The target is bacterial holo-[acyl-carrier-protein] synthase.

Target sequence: MIVGLGIDLAEVPRIRASMERYGERFLARIYTEAERRYCATKRYPEQNLAARFAAKEAAAKALGTGISRGVGWQDLEVQRTPGRPPQMVLHGRARVLADALGVARISLSVTHTDAYATAVVIFEGMAP

Starting nanobody, numbered sequentially along the chain: EVQLVESGGGLVQAGGSLRLSCVASGIEIKDYTMAWYRQPPGNERDWVATIWKKWTFYADSVKGRFTVSRDNAKNTLYLQMNSLEPEDTATYYCWDVGNSIWGQGTLVTVSS

Modelled complex:
Amino acid sequence: MIVGLGIDLAEVPRIRASMERYGERFLARIYTEAERRYCATKRYPEQNLAARFAAKEAAAKALGTGISRGVGWQDLEVQRTPGRPPQMVLHGRARVLADALGVARISLSVTHTDAYATAVVIFEGMAP
Amino acid sequence: EVQLVESGGGLVQAGGSLRLSCVASGIEIKDYTMAWYRQPPGNERDWVATIWKKWTFYADSVKGRFTVSRDNAKNTLYLQMNSLEPEDTATYYCWDVGNSIWGQGTLVTVSS
Repeated sequence: MIVGLGIDLAEVPRIRASMERYGERFLARIYTEAERRYCATKRYPEQNLAARFAAKEAAAKALGTGISRGVGWQDLEVQRTPGRPPQMVLHGRARVLADALGVARISLSVTHTDAYATAVVIFEGMAP
Repeated sequence: EVQLVESGGGLVQAGGSLRLSCVASGIEIKDYTMAWYRQPPGNERDWVATIWKKWTFYADSVKGRFTVSRDNAKNTLYLQMNSLEPEDTATYYCWDVGNSIWGQGTLVTVSS
């Protein structure tokens, strides 16, 4: 049973603008070290950063909180296992809230272009 | 045809410094994400540093000691390595992420 669903669209130029304005402080506030390492090794770091930004927003929408009420950006981590699609992993308050909702499985899909990145997050529980 | 040529490697005592260079031809490095990797003896290549536009990224093991930079007029990527440790011993490679092109590497040996 679906217990949460979120979608987000991020504009790559807005991610670039935040990096220009705030630099490393923006990256360190939003992204985990593992996420920064992954994106830094890709042909288009901005597009990959925007995809992770969209994924975090989508996960926060699926929780019903947004990035608020103790749910931080780094609690909503996108992880990659070689040869597998990206996964949404919840930490801290986000994990607590997901457990309270009965979330048993999290699905994530992302895509990006030079201008946009979008992500969908689906939370599934056990049958009622 | 894209080519990357690394230089500046050598033998250095622990605590010393080296500056590596990577001269590019066939591309304008200002337009690409450029990276340094290293391959310790008997191990896989490992990411060291990336420069993307004006931003730099570093592996935790080298942060604070290494600085990546580039000179667009010379089409050259640099890696300034300070406070070298024996664990930094490796062949260092320049990497053009956009074209998936490696240089031939330059050997750095750090002795105690």

All structures and binding effects described here are computed predictions, and none has been measured.

Q: The first parent sequence is the starting nanobody, whose CDR2 residue K54 lies against E20 on a target helix. What happens with K54E?

A: The mutant ranks lower, and its position on the target cannot be modelled reliably. The change puts a negative charge beside the target's acidic E20, so repulsion is a likely cause. K54 stays.

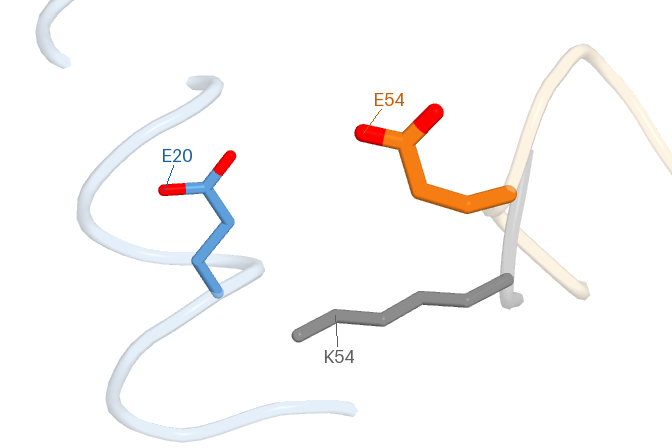
K54E beside target E20, with the old side chain in gray, the new one in orange and the target in blue. Here and below, any dashes link polar atoms that lie close in one sampled model; the text follows the consensus of the predictions, so the two can differ.

Q: The binder's T50, in CDR2, touches target A40 and hydrogen-bonds to its backbone. In CDR3, the backbone of G98 hydrogen-bonds to R43 in a target loop. How do T50D and G98F fare together?

A: They rank lower than the parent sequence, with no dependable bound structure. Aspartate may be costly to bury against an alanine, and phenylalanine adds bulk where there was no side chain. Either could be responsible, and neither is kept.

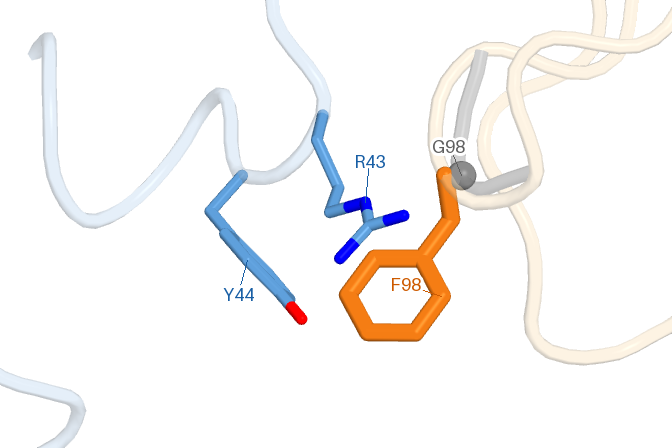
G98F near target R43 and Y44, with the mutant laid onto the parent's pose.

Q: F57, in the binder's CDR2, rests against L27 and A40, nonpolar residues on the target's helices. What does F57W do?

A: This mutant ranks lower, and the prediction settles on no clear binding arrangement. Tryptophan is also hydrophobic, but its double ring may be too large for the space between these residues. The parent keeps F57.

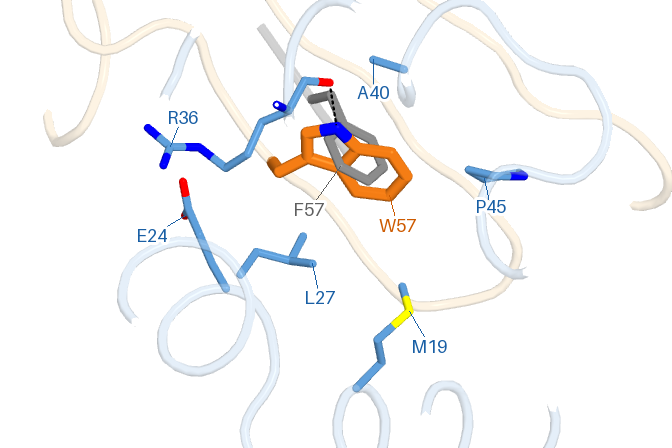
F57W among target M19, E24, L27, R36, A40 and P45.

Q: Also in CDR2, the binder's W55 lies across target M19 and E20. How does W55F compare?

A: It ranks higher and becomes the parent sequence. F55 keeps both contacts and also meets target R16. The smaller, wholly nonpolar ring probably fits better against the methionine and the hydrocarbon stems of its charged neighbors.

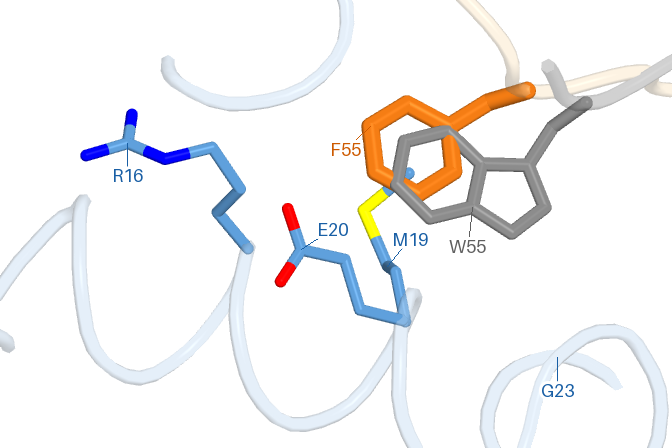
W55F with target R16, M19, E20 and G23.

Q: The binder's F55 now touches R16, M19 and E20 on that target helix. What follows from F55Y, which adds a hydroxyl to the ring?

A: The mutant ranks far lower, and the complex is no longer predicted with confidence. The hydroxyl may crowd the site or be buried without a partner, though there is no trustworthy structure to confirm this. F55 remains.

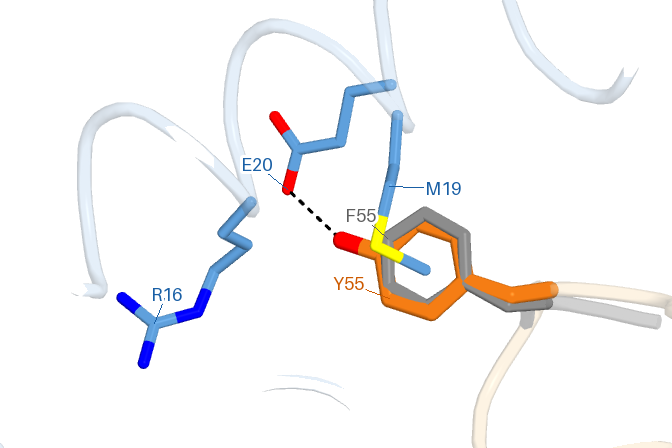
F55Y beside target R16, M19 and E20.

Q: In the current parent sequence, binder F57 contacts target M19, L27, A40, P45 and L49. What is the effect of F57M?

A: Methionine ranks higher and is carried forward. M57 retains target L27, A40 and L49, and trades M19 and P45 for R36 and C39. Nearby, binder W52 picks up M19 and replaces its packing against E46 with a hydrogen bond, while binder W47 shifts from target T41 to R36. A slim, flexible side chain seems to follow this hydrophobic surface better than a rigid ring, which would also fit the result with tryptophan.

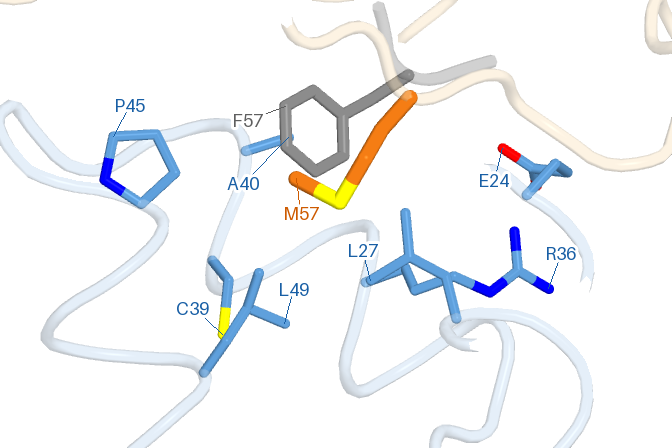
F57M among target E24, L27, R36, C39, A40, P45 and L49.

Q: Binder K54 now both touches target E20 and forms a salt bridge with it. Where does K54Y rank?

A: It ranks far lower, so the lysine stays. Y54 lies against target R16 and E20 but cannot make the salt bridge. Its binder neighbors lose contacts too: F55 with R16, W52 with L49, and K53 its salt bridge with E46. Taken with K54E, this suggests that a positive charge facing E20 matters.

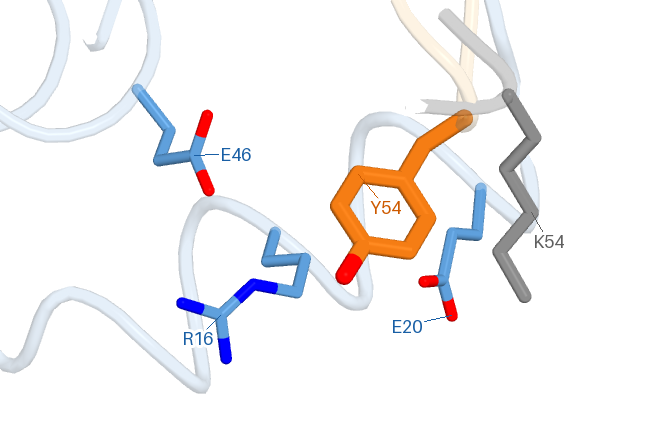
K54Y with target R16, E20 and E46.

Q: A59, in the binder's CDR2, only grazes E33 on a target helix. What comes of A59H?

A: The mutant ranks about level with the parent sequence and is not adopted. H59 brushes target E33 and R37 without engaging either firmly. Binder W47 moves from target R36 to T41, while binder W52 loses L49 and M57 loses C39. The added bulk appears to rearrange contacts for no net benefit.

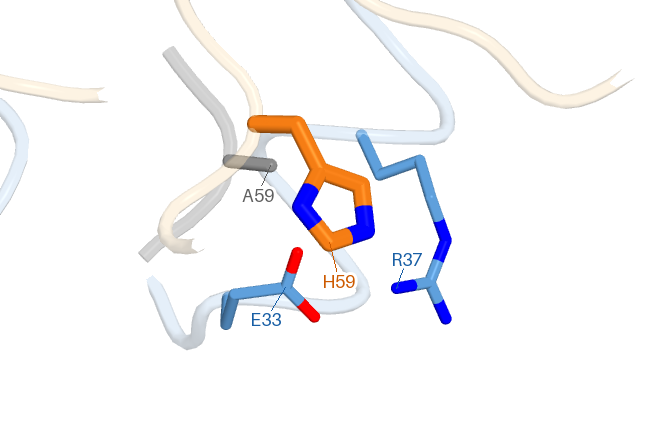
A59H near target E33 and R37.

Q: Binder F55 lies on target R16, M19 and E20, with the acidic E46 also nearby. How does F55R do?

A: It ranks lower and is set aside. R55 touches target R16, M19 and E46 and forms salt bridges with E20 and E46. However, it also brings a positive charge close to R16, and binder K53 loses its own bridge to E46. The new ion pairs probably fail to make up for the repulsion and the loss of a nonpolar ring over M19.

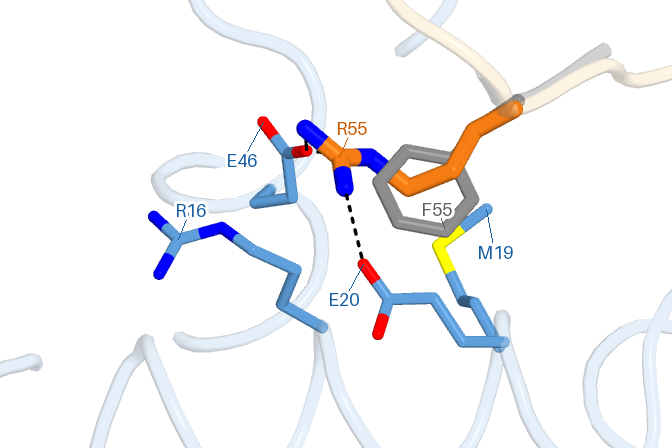
F55R with target R16, M19, E20 and E46.

Q: What about F55I, a branched aliphatic side chain in place of the binder's ring on target R16, M19 and E20?

A: The ranking is essentially unchanged, and the parent keeps F55. I55 holds on to target R16 and M19 but not E20. Binder W52 moves away from M19 and L49 and gains packing with Y44 and E46, and binder W47 exchanges R36 for T41. Position 55 apparently needs a nonpolar group of moderate size, which need not be aromatic.

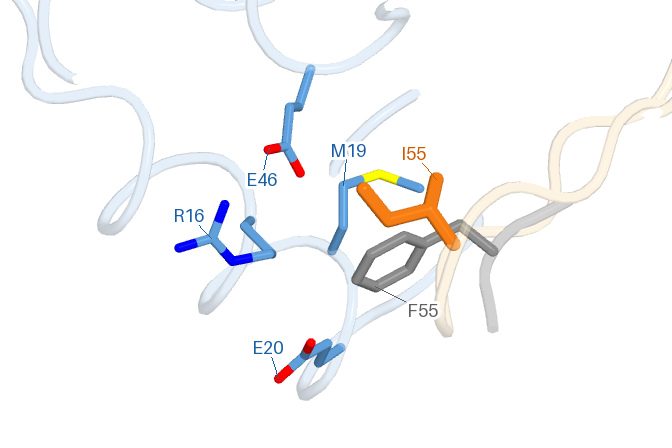
F55I with target R16, M19, E20 and E46.

Q: At this stage the binder's G98 makes only faint contact with R43 in the target loop. What does G98D bring?

A: This mutant ranks higher and takes over as the parent sequence. D98 sits against target R43 and forms a salt bridge with it. No other contact is gained or lost, so the likely explanation is that a short acidic side chain gives the arginine a charge partner.

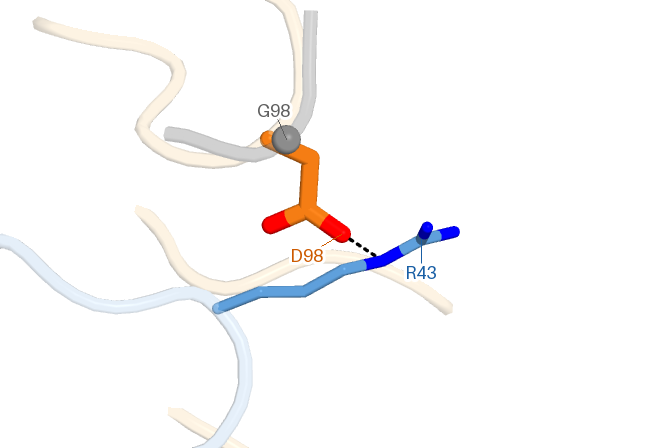
G98D beside target R43.

Q: Binder F55 still covers target R16, M19 and E20. How does the parent sequence respond to F55K?

A: The mutant ranks far lower and is dropped. K55 keeps those contacts, adds target E46 and makes salt bridges with E20 and E46, but it places its charge near R16. Binder K53 loses its bridge to E46, and binder K54 no longer lies against E20. As with arginine, the new charge may compete with neighboring lysines at a site better suited to a nonpolar group. Extra salt bridges do not guarantee a better design.

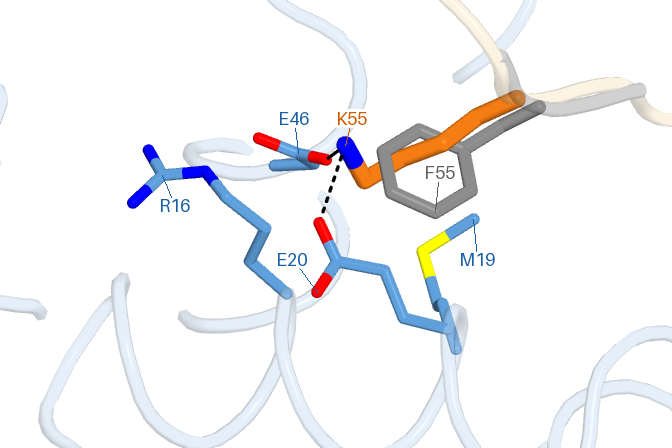
F55K with target R16, M19, E20 and E46.

Q: The binder's K53, in CDR2, forms a salt bridge with target E46 but also sits near the positive R16. What is the result of K53T?

A: It ranks much the same as the parent sequence and is not taken up. T53 has no lasting contact with the target. The attraction and the repulsion disappear together, and they may have roughly cancelled.

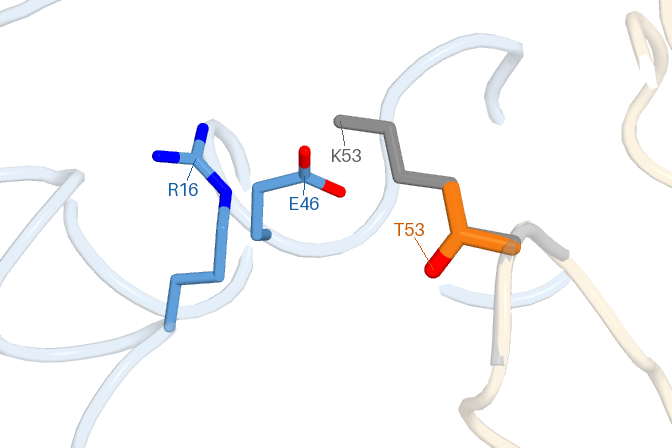
K53T near target R16 and E46.

Q: Binder K53 still pairs with target E46 close to R16, while S100, in CDR3, has no regular contact with the target. How do K53S and S100N perform together?

A: The pair ranks higher, and both changes enter the parent sequence. Neither S53 nor N100 touches the target consistently, although binder W95 gains a contact with target T41. Removing the charge near R16 could help, but K53T did that without improving the ranking. The contacts do not clearly explain the gain, and it cannot be assigned to either change alone.

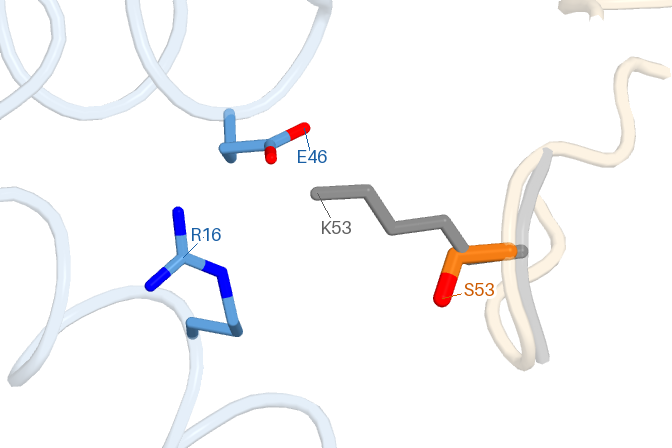
K53S near target R16 and E46.

Q: W52, in the binder's CDR2, presses against target M19 and P45 and hydrogen-bonds to E46. What happens with W52Y?

A: Tyrosine ranks far lower, and W52 is retained. Y52 touches all of the same target residues but lacks the hydrogen bond. Binder M57 also loses target L27, C39 and L49, although binder T50 regains its hydrogen bond to the A40 backbone. Tryptophan's broad ring and NH group probably help seat CDR2 so that M57 can reach its hydrophobic patch.

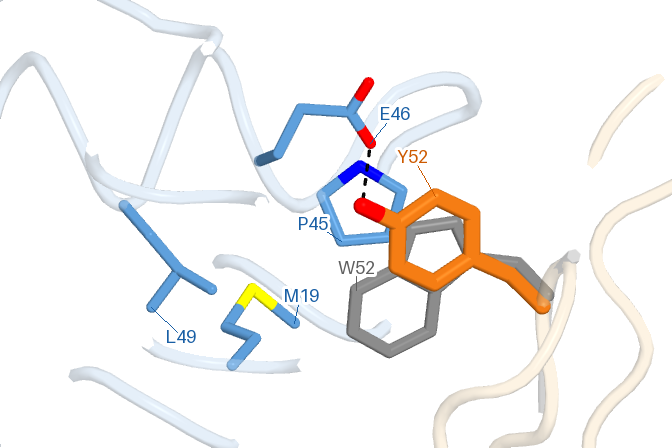
W52Y with target M19, P45, E46 and L49.

Q: Binder T50 rests on target A40, and binder K54 lies against target E20 in a salt bridge. How do T50I and K54L compare with the parent sequence?

A: Together they rank far lower and give no reliable model of the complex, so both are discarded. Leucine cannot pair with E20, in keeping with the other replacements of K54. Isoleucine could also crowd A40, and this mutant does not separate the two effects.

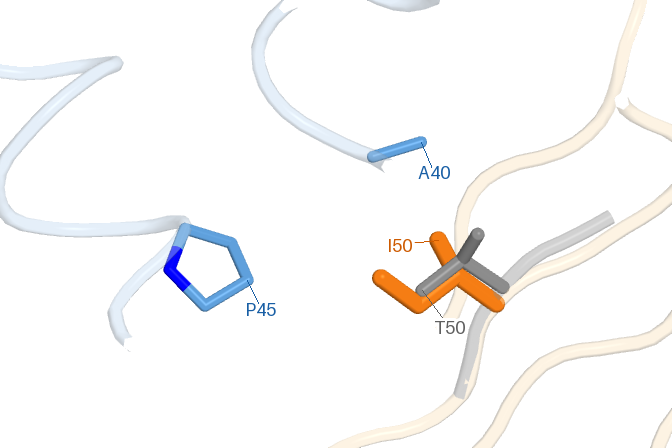
T50I near target A40 and P45.

Q: I29 and K30, in the binder's CDR1, make no persistent contact with the target. What do I29V and K30R do?

A: The ranking hardly moves, and neither change is kept. V29 and R30 also stay clear of the target, while binder T33 gains a contact with target P45. Conservative changes away from the interface would be expected to matter little.

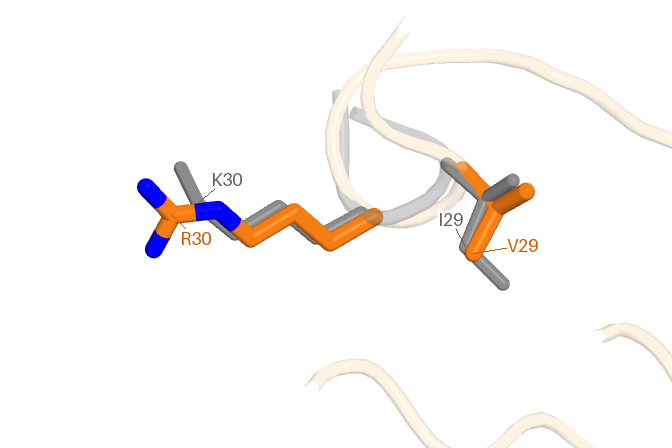
I29V and K30R, with no target residue close enough to be drawn.

Q: Binder A59 still just brushes target E33. How does A59L turn out?

A: It ranks lower, leaving alanine in place. L59 only skims target E33 and R37. Binder T50 recovers its hydrogen bond to the A40 backbone, but binder W47 loses R36 and M57 loses C39 and L49. Both leucine and histidine disturb neighboring contacts here. Leucine may fare worse because it is nonpolar beside charged residues.

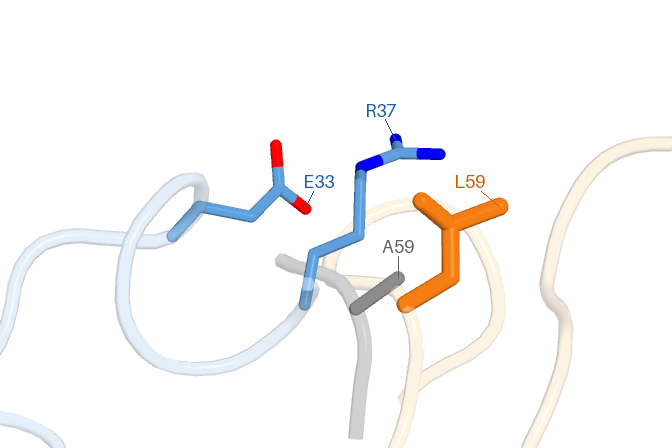
A59L near target E33 and R37.

Q: Binder I29 remains out of regular contact with the target. What does I29V do on its own?

A: It ranks about even with the parent sequence, which stays as it is. V29 does not engage the target, and binder T33 again picks up target P45. That contact therefore appears without K30R, but it brings no clear benefit.

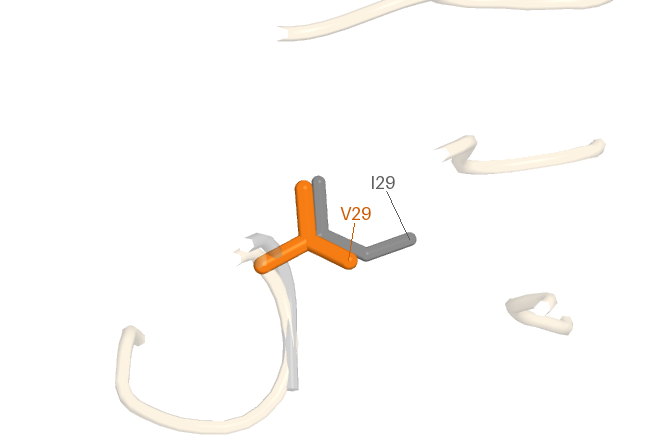
I29V, with no target residue near enough to be drawn.

The best design overall carries K53S, W55F, M57 in place of F57, G98D and S100N. It ranks far higher than the starting nanobody, and its interface is predicted with confidence.

Final sequence: EVQLVESGGGLVQAGGSLRLSCVASGIEIKDYTMAWYRQPPGNERDWVATIWSKFTMYADSVKGRFTVSRDNAKNTLYLQMNSLEPEDTATYYCWDVDNNIWGQGTLVTVSS

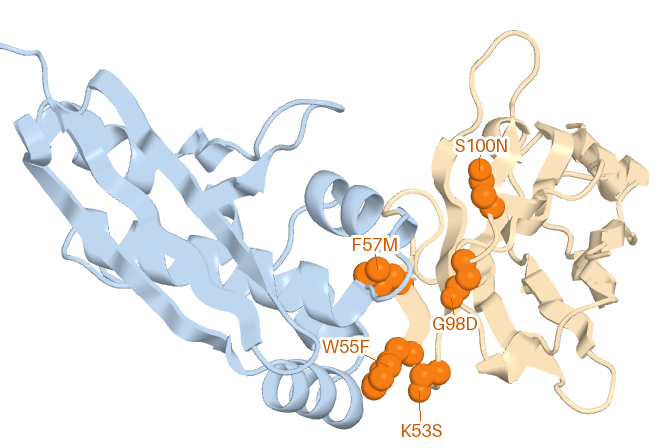
The whole final complex, with the target in pale blue, the binder in pale orange and the side chains that differ from the start as orange spheres.

Against this target, the predictions favor a CDR2 that fits closely onto the nonpolar parts of the helices. Binder position 52 does best with tryptophan, which covers target M19 and P45 and hydrogen-bonds to E46. Position 55 suits a medium-sized nonpolar side chain, phenylalanine or isoleucine, against target R16 and M19. Position 57 prefers flexible methionine along target L27, C39, A40 and L49.

The predictions also favor specific charge pairs around this core: binder K54 with target E20, and binder D98 with target R43. The binder's salt bridge from K53 to target E46 is dispensable.

Other contacts support the final model but are not tested individually. In the binder's framework, W47 lies on target R36, R37 and A40, while D46, D60 and K63 form salt bridges with target R37, R36 and E24, respectively. Binder T50 rests on target A40, W95 and V97 meet T41, and T33 hydrogen-bonds to the R43 backbone.

The predictions argue against tyrosine or a positive charge at binder position 55, tryptophan at 57, tyrosine at 52, leucine at 59 and giving up the lysine at 54. At position 55 in particular, a well-fitting nonpolar side chain ranks higher than one that adds salt bridges.